Client: The target is a DUF6950 domain-containing protein from Paracoccus: MADRLGAFVEATASRPWDWATDNCTFWVADWALMRWGADFAARYRDRCRSEADAAALTAGGLVALVEPEIALPRKDAPAEGDIGVIEFRGRQVSAIWSGSHWLIRTPRGVAMVRARAIAIWGD

The starting binder is a nanobody, numbered sequentially along its chain: QVQLQESGGGLVQPGGSLRLSCAASGSISSISYAGWYRQAPGKQREPVAISLGSGVTIYAEPVKGRFTISRDNAQNKVYLQMNSLKPEDTAVYYCWLVPPGERERSWGQGTQVTVSS

Predicted starting complex, target first:
Amino acid sequence: MADRLGAFVEATASRPWDWATDNCTFWVADWALMRWGADFAARYRDRCRSEADAAALTAGGLVALVEPEIALPRKDAPAEGDIGVIEFRGRQVSAIWSGSHWLIRTPRGVAMVRARAIAIWGD
Amino acid sequence: QVQLQESGGGLVQPGGSLRLSCAASGSISSISYAGWYRQAPGKQREPVAISLGSGVTIYAEPVKGRFTISRDNAQNKVYLQMNSLKPEDTAVYYCWLVPPGERERSWGQGTQVTVSS
Repeated sequence: MADRLGAFVEATASRPWDWATDNCTFWVADWALMRWGADFAARYRDRCRSEADAAALTAGGLVALVEPEIALPRKDAPAEGDIGVIEFRGRQVSAIWSGSHWLIRTPRGVAMVRARAIAIWGD
Repeated sequence: QVQLQESGGGLVQPGGSLRLSCAASGSISSISYAGWYRQAPGKQREPVAISLGSGVTIYAEPVKGRFTISRDNAQNKVYLQMNSLKPEDTAVYYCWLVPPGERERSWGQGTQVTVSS
């Protein structure tokens, strides 16, 4: 079976950062759409073009923003390809579980991090 | 409400090419995401290609290098160019898309592709 997470990361990791298209949350939402067929960021994509827009959208917390849009079950532990919100450097960040680390989209590309998961979703 | 209709399927010899088209109609002004799935007899539906909102395209490993997804957002059409076809590519091909602001995929009814020597 093809490694769908690997193919996704390879195709997306070198794209330039863009608050409207290629940021940490929309990157994870693209994966979720590819994996499970539903875009949990659909309502927000046209409302975010800058860091200030992102800050305004997430002012009440990233989990609070995205959880109502995610139809997947909440989980206590991730499996490869599951999505989550982690705490990283004092911020809530959307992430994809690689099987061993959380993957996050940063301005420099995709980073592998160990961090506490605030919420985990998957099937 | 969006309705999708695939076309361009048929019978082709190994090594041949086909171009599938998917036309969207109904309450739709543009396309955010689009893709193709296929289902071979007795198997589960599997992904073939996806075109993300950013313009990134991703392909299943068995078709990489042989298939190309494209789309025309102005005409609300999605295409799959299939080259170097193999018997293993025999399946019903389904297009899907997501309009801007919509959460879930809308699906077509499928078009049969048969690759037989």

Consultant: Every structure and outcome here comes from computational prediction, with no lab measurement behind it.

Client: Is L52A predicted to strengthen the binder's hold on the target?

Consultant: No, predicted binding weakens. Leu52 in CDR2 only grazes the target's Phe8, Thr12 and Asp30, yet with alanine the complex cannot be placed reliably. Leucine may fill space that a methyl group leaves empty.

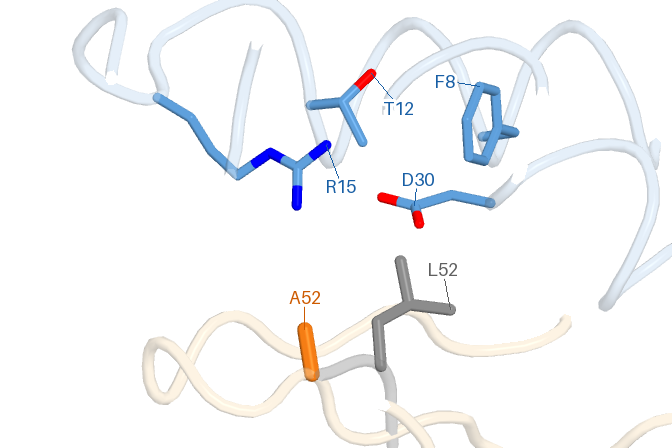
L52A near the target's Phe8, Thr12, Arg15 and Asp30, with the old side chain gray, the new one orange and target residues blue. Throughout, dashed lines are the polar contacts of just the one model drawn; the description keeps to bonds found in a majority of the models.

Client: Is G101A/R103K an improvement or a regression from the template, our best design so far?

Consultant: A predicted regression, with no dependable binding mode. In CDR3, Gly101 skims the target's Ala42, while Arg103 pairs backbones with its Asp39 and forms a salt bridge with its Glu69. Lysine keeps the charge but lacks arginine's broad hydrogen-bonding tip, though either mutation could be responsible.

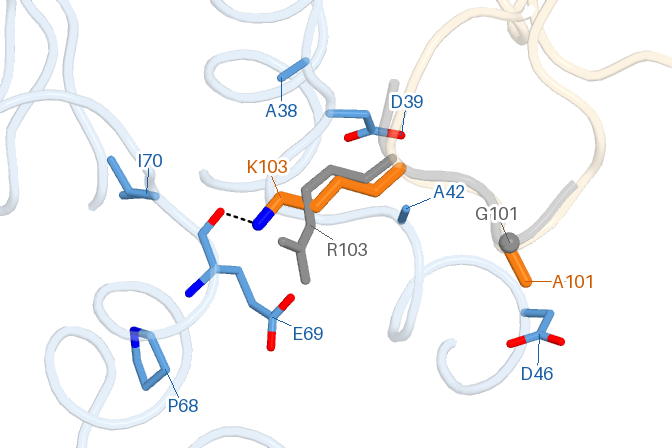
G101A/R103K near the target's Asp39, Ala42 and Glu69.

Client: Does I58M retain, exceed or fall short of the template's binding?

Consultant: It is predicted to fall short. Ile58 in CDR2 rests on a hydrophobic patch formed by the target's Phe8, Ala11 and Met34. Methionine is also nonpolar but leaves the docking uncertain, so shape probably matters here.

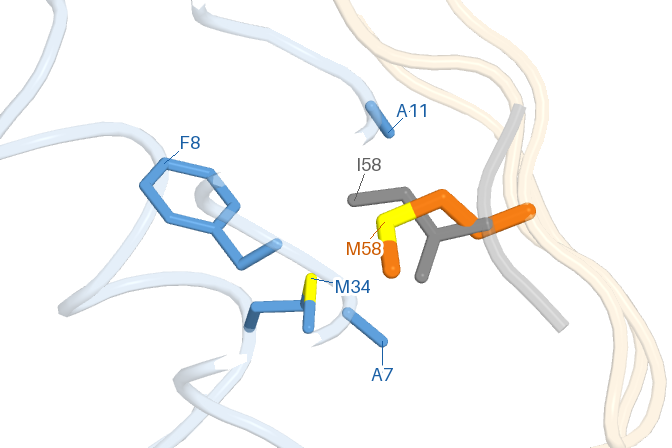
I58M beside the target's Phe8, Ala11 and Met34.

Client: Does E102T tighten binding?

Consultant: No, modelled binding gets weaker, and the binder's placement becomes doubtful. Glu102 in CDR3 hardly reaches the target's Ala42, so its contacts don't explain the loss.

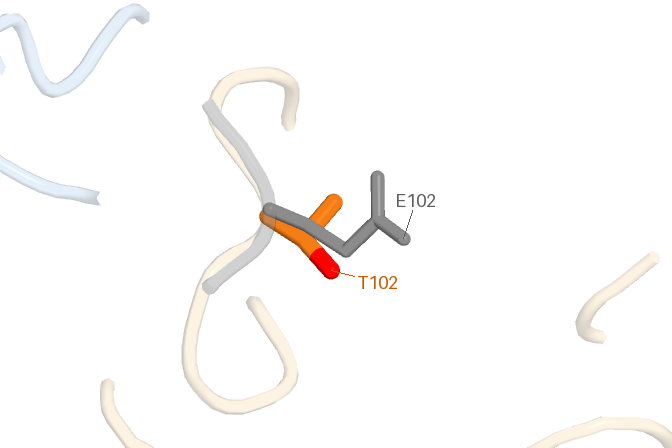
E102T, with no target residue close enough to show.

Client: Is I50L/E104R a step forward or back?

Consultant: A predicted step back, without a trustworthy arrangement. Ile50 in CDR2 leans on the target's Met34, and Glu104 in CDR3 brushes its Gly37 and Ala38. One mutation shifts a branch point and the other reverses a charge, and their effects can't be separated.

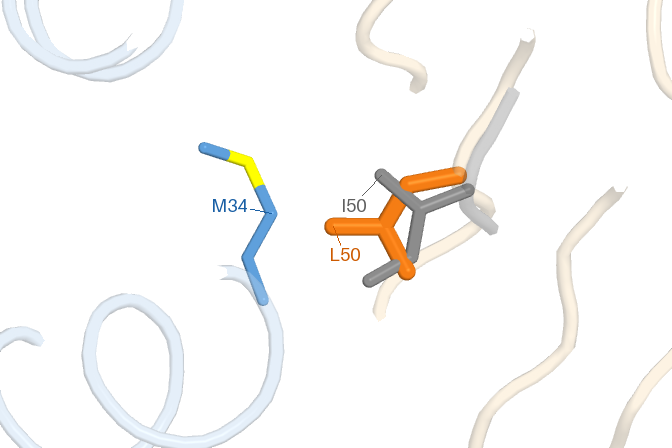
I50L beside the target's Met34.

Client: Does E102M/R103H match, beat or trail the template?

Consultant: It trails in the prediction, with no clear docking. Histidine is shorter than the binder's Arg103 and mostly neutral, so it would struggle to bridge to the target's Glu69. Replacing the binder's Glu102 already hurts on its own, so both may contribute.

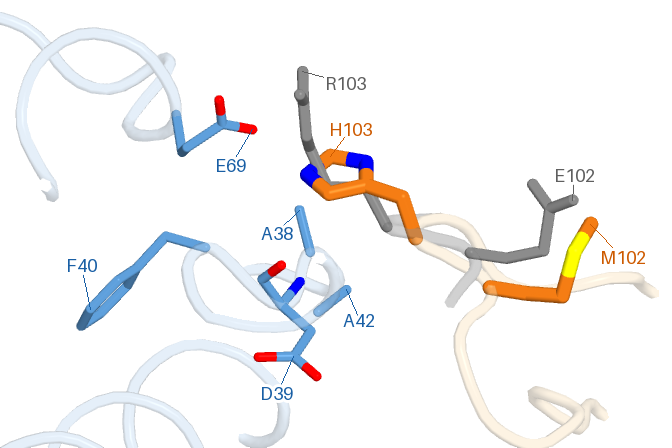
E102M/R103H near the target's Asp39, Ala42 and Glu69.

Client: Does S54E/R105S strengthen the grip?

Consultant: No, the computed grip weakens and the binding mode is unresolved. Ser54 in CDR2 makes a backbone hydrogen bond to the target's Arg15, and Arg105 in CDR3 lies against its Gly37. Both mutations add net negative charge facing a surface rich in acids, which may be unwelcome.

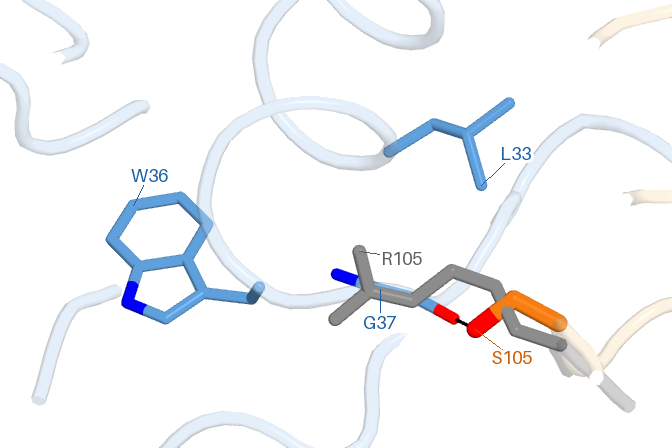
R105S near the target's Leu33, Trp36 and Gly37.

Client: Is Y33Q an improvement or a regression?

Consultant: A predicted regression. Tyr33 in CDR1 hydrogen-bonds to the target's Asp30 and Arg45, and presses against both and against its Leu33. Glutamine yields no convincing complex. It can hydrogen-bond too, so the flat ring may be what it lacks.

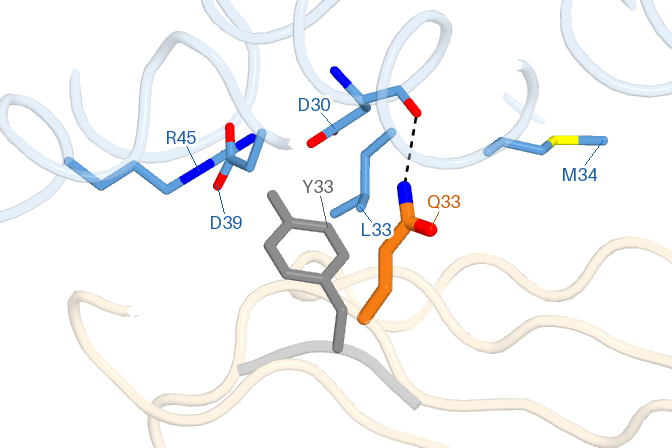
Y33Q among the target's Asp30, Leu33 and Arg45.

Client: Does V98I retain, exceed or fall short of the template's binding?

Consultant: It exceeds it in the prediction and becomes the template. Val98 in CDR3 scarcely meets the target's Leu33, whereas isoleucine packs against it. The extra carbon seems to close a hydrophobic gap while keeping valine's branching.

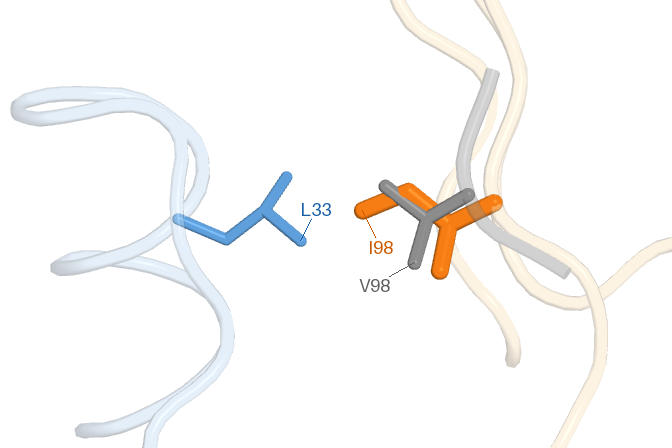
V98I beside the target's Leu33.

Client: Does I58V help the binder hold on?

Consultant: No, predicted binding is far weaker, and the binder has no settled position. Valine is a carbon short of Ile58, which covers the target's Phe8, Ala11 and Met34. With methionine also losing, the patch appears to need both isoleucine's reach and its shape.

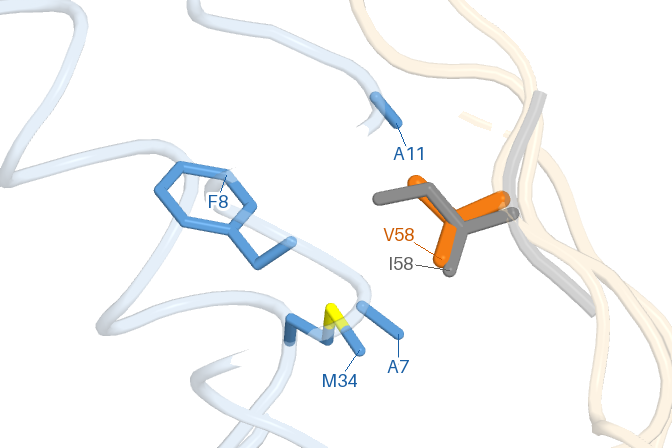
I58V facing the target's Phe8, Ala11 and Met34.

Client: Is T57M/I98Y a gain or a loss?

Consultant: A large predicted loss, leaving no credible docking. Thr57 in CDR2 only skirts the target's Ala11, while the binder's Ile98 fits against its Leu33. Tyrosine may be too bulky there, but Met57 could share the blame.

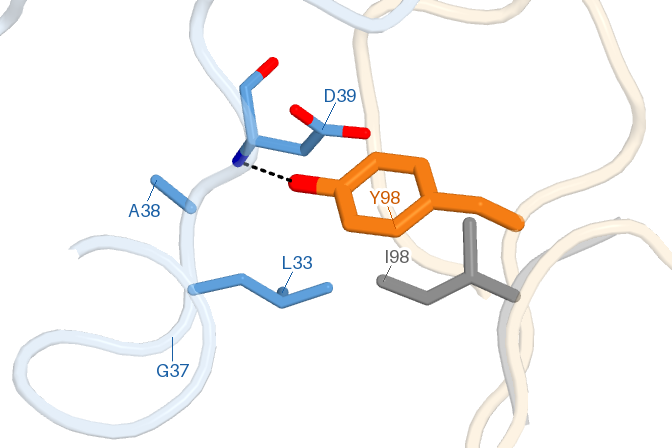
I98Y near the target's Leu33, Gly37, Ala38 and Asp39.

Client: Where does I50M/E102D stand: above, level with or below the template?

Consultant: Below it in predicted binding. The binder's Met50 reaches the target's Leu33 as well as Met34, and its Asp102 grazes the target's Asp39 and Ala42. However, the binder's Ile58 loses the target's Ala11. A longer side chain at 50 may disturb that neighboring fit, or Asp102 may bring like charges together.

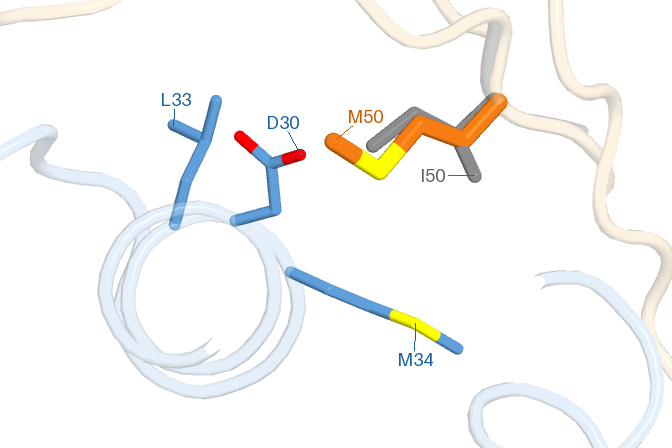
I50M near the target's Asp30, Leu33 and Met34.

Client: Does R103I strengthen binding?

Consultant: No, modelled binding falls sharply, with no reliable placement. The template's Arg103 pairs backbones with the target's Asp39 and holds its Glu69 through both a salt bridge and a hydrogen bond to the backbone. Isoleucine's side chain can make neither bond to Glu69. This isolated mutation suggests that arginine is an anchor.

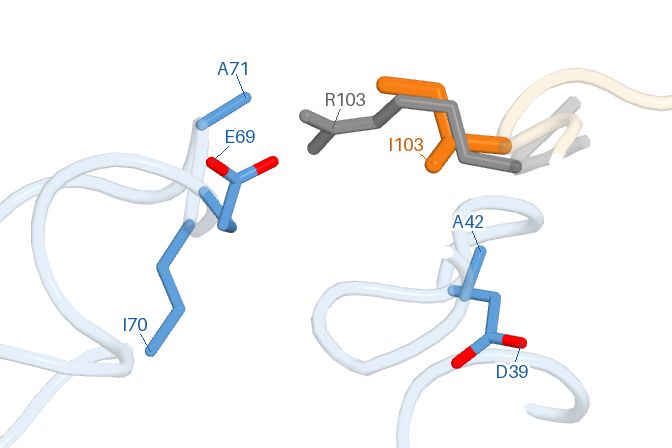
R103I near the target's Asp39 and Glu69.

Client: Is G53Y an improvement or a regression?

Consultant: A predicted improvement, and the new template. Gly53 in CDR2 makes no lasting contact, but tyrosine lies against the target's Thr21 and Arg45, apparently covering unused surface. Nearby, the binder's Tyr33 shifts its packing from the target's Arg45 to Asp39, and the binder's Leu52 settles onto the target's Phe8.

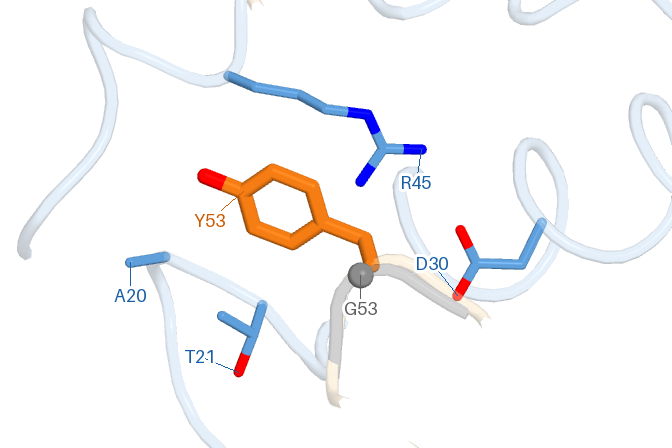
G53Y beside the target's Thr21 and Arg45.

Client: Does T57L/G101Y retain, exceed or fall short of that binding?

Consultant: It is predicted to fall short. The binder's Tyr101 packs on the target's Asp46, while Leu57 gives up threonine's faint touch on the target's Ala11. The binder's Ser54 and Val56 also gain contacts with the target's Arg15 and Thr12, respectively, so the contacts don't account for the decline.

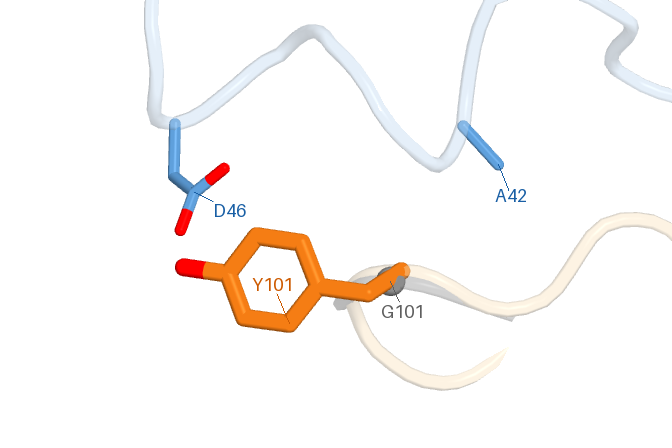
G101Y near the target's Ala42 and Asp46.

Client: Does L52T give a firmer hold?

Consultant: No, the predicted hold is much weaker. The binder's Leu52 sits on the target's Phe8, whereas threonine merely brushes its Asp30, and the binder's Tyr33 loses its packing on the target's Asp39. New hydrogen bonds from the binder's Ser54 and Arg105 don't compensate. As with alanine, the likely problem is too little hydrophobic bulk.

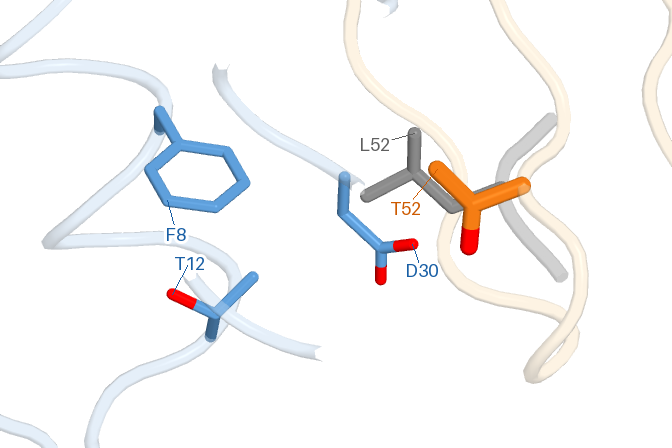
L52T near the target's Phe8, Thr12 and Asp30.

Client: Is Y33H/P100R a step forward or back?

Consultant: A predicted step forward, so it becomes the template. The binder's His33 keeps a ring against the target's Leu33 and Asp39, and trades tyrosine's hydrogen bonds to Asp30 and Arg45 for one to Asp39. In CDR3, Pro100 has no steady partner, but arginine forms a salt bridge with the target's Asp46. Both plausibly suit this acidic surface, though neither can be credited alone.

In CDR2, Leu52 shifts from the target's Phe8 to Asp30, Ser54 engages the target's Arg15 and Thr21, and Val56 leaves the target's Ala11.

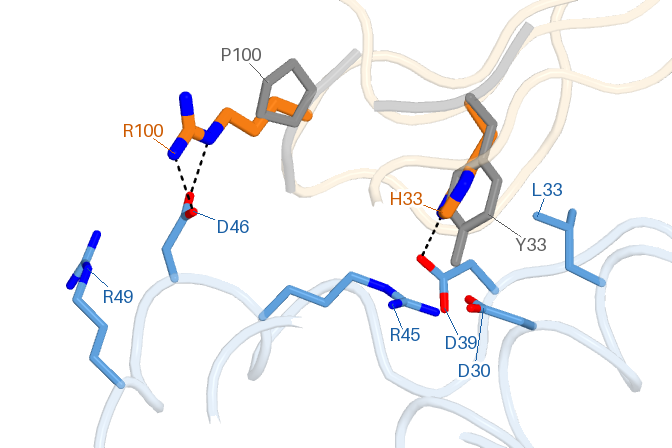
Y33H/P100R near the target's Leu33, Asp39 and Asp46.

Client: Does S32T/Y53F match, beat or trail the template?

Consultant: It roughly matches it in the prediction, and the template stays. In CDR1, Thr32 loses serine's light touch on the target's Asp39 and Arg45. The binder's Phe53 stays on that Arg45 but lacks the hydrogen bond that Tyr53 now makes to the target's Asp46, and both it and the binder's Ser54 leave the target's Thr21. The ring probably matters more than its hydroxyl.

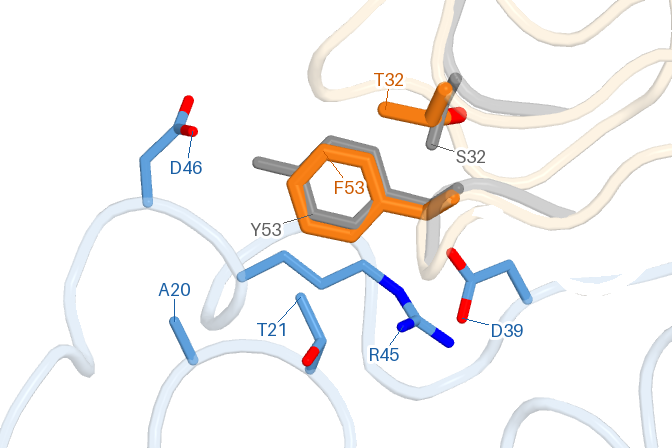
S32T/Y53F near the target's Thr21, Asp39, Arg45 and Asp46.

Client: Does G101F strengthen binding?

Consultant: No, predicted binding stays about where it is, so the template is kept. Phenylalanine packs on the target's Asp46, where the binder's Gly101 only skims its Ala42. A nonpolar ring probably gains little against a charged group.

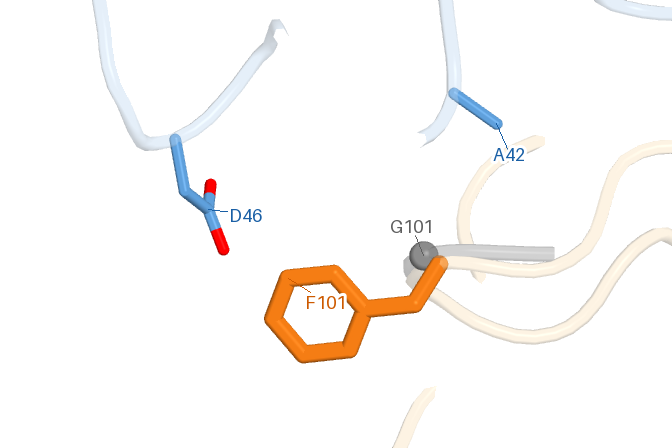
G101F near the target's Ala42 and Asp46.

Client: Which design is best overall?

Consultant: The one carrying Y33H/G53Y/V98I/P100R, which is predicted to bind far better than the start, with a confidently modelled interface: QVQLQESGGGLVQPGGSLRLSCAASGSISSISHAGWYRQAPGKQREPVAISLYSGVTIYAEPVKGRFTISRDNAQNKVYLQMNSLKPEDTAVYYCWLIPRGERERSWGQGTQVTVSS

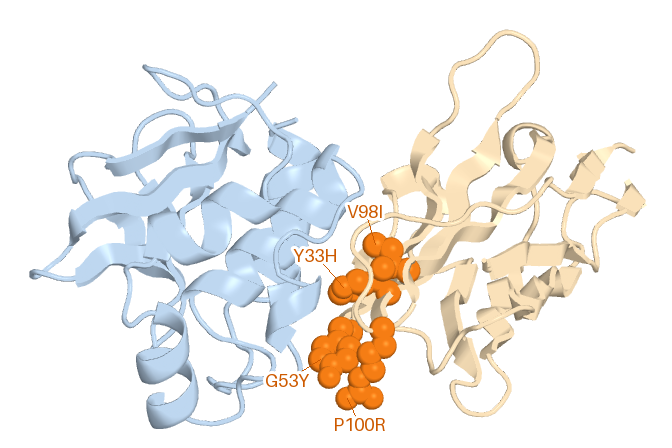
The final complex, with the target pale blue, the binder pale orange and the side chains that differ from the start as orange spheres.

Client: What does this target want from a binder?

Consultant: The predictions favor closely fitted hydrophobic side chains over its helices: Ile58 on the target's Phe8, Ala11 and Met34, Ile50 on its Met34, Ile98 on its Leu33, and leucine's bulk at binder position 52. They favor rings too, with one at 53 against the target's Arg45 and His33 against its Leu33 and Asp39.

For the target's acids, they favor Arg103 at Glu69 and Arg100, seen only together with His33, at Asp46. The binder's Ser54 and Val56 at the target's Arg15, and its Arg105 at the target's Gly37, complete the interface.

They argue against shrinking the binder's Leu52, reshaping Ile58, removing the ring at 33 or replacing Arg103. Every variant that changes its Glu102 or Thr57 also loses ground, though Thr57 never changes alone. A ring at 101 adds contact without a predicted gain.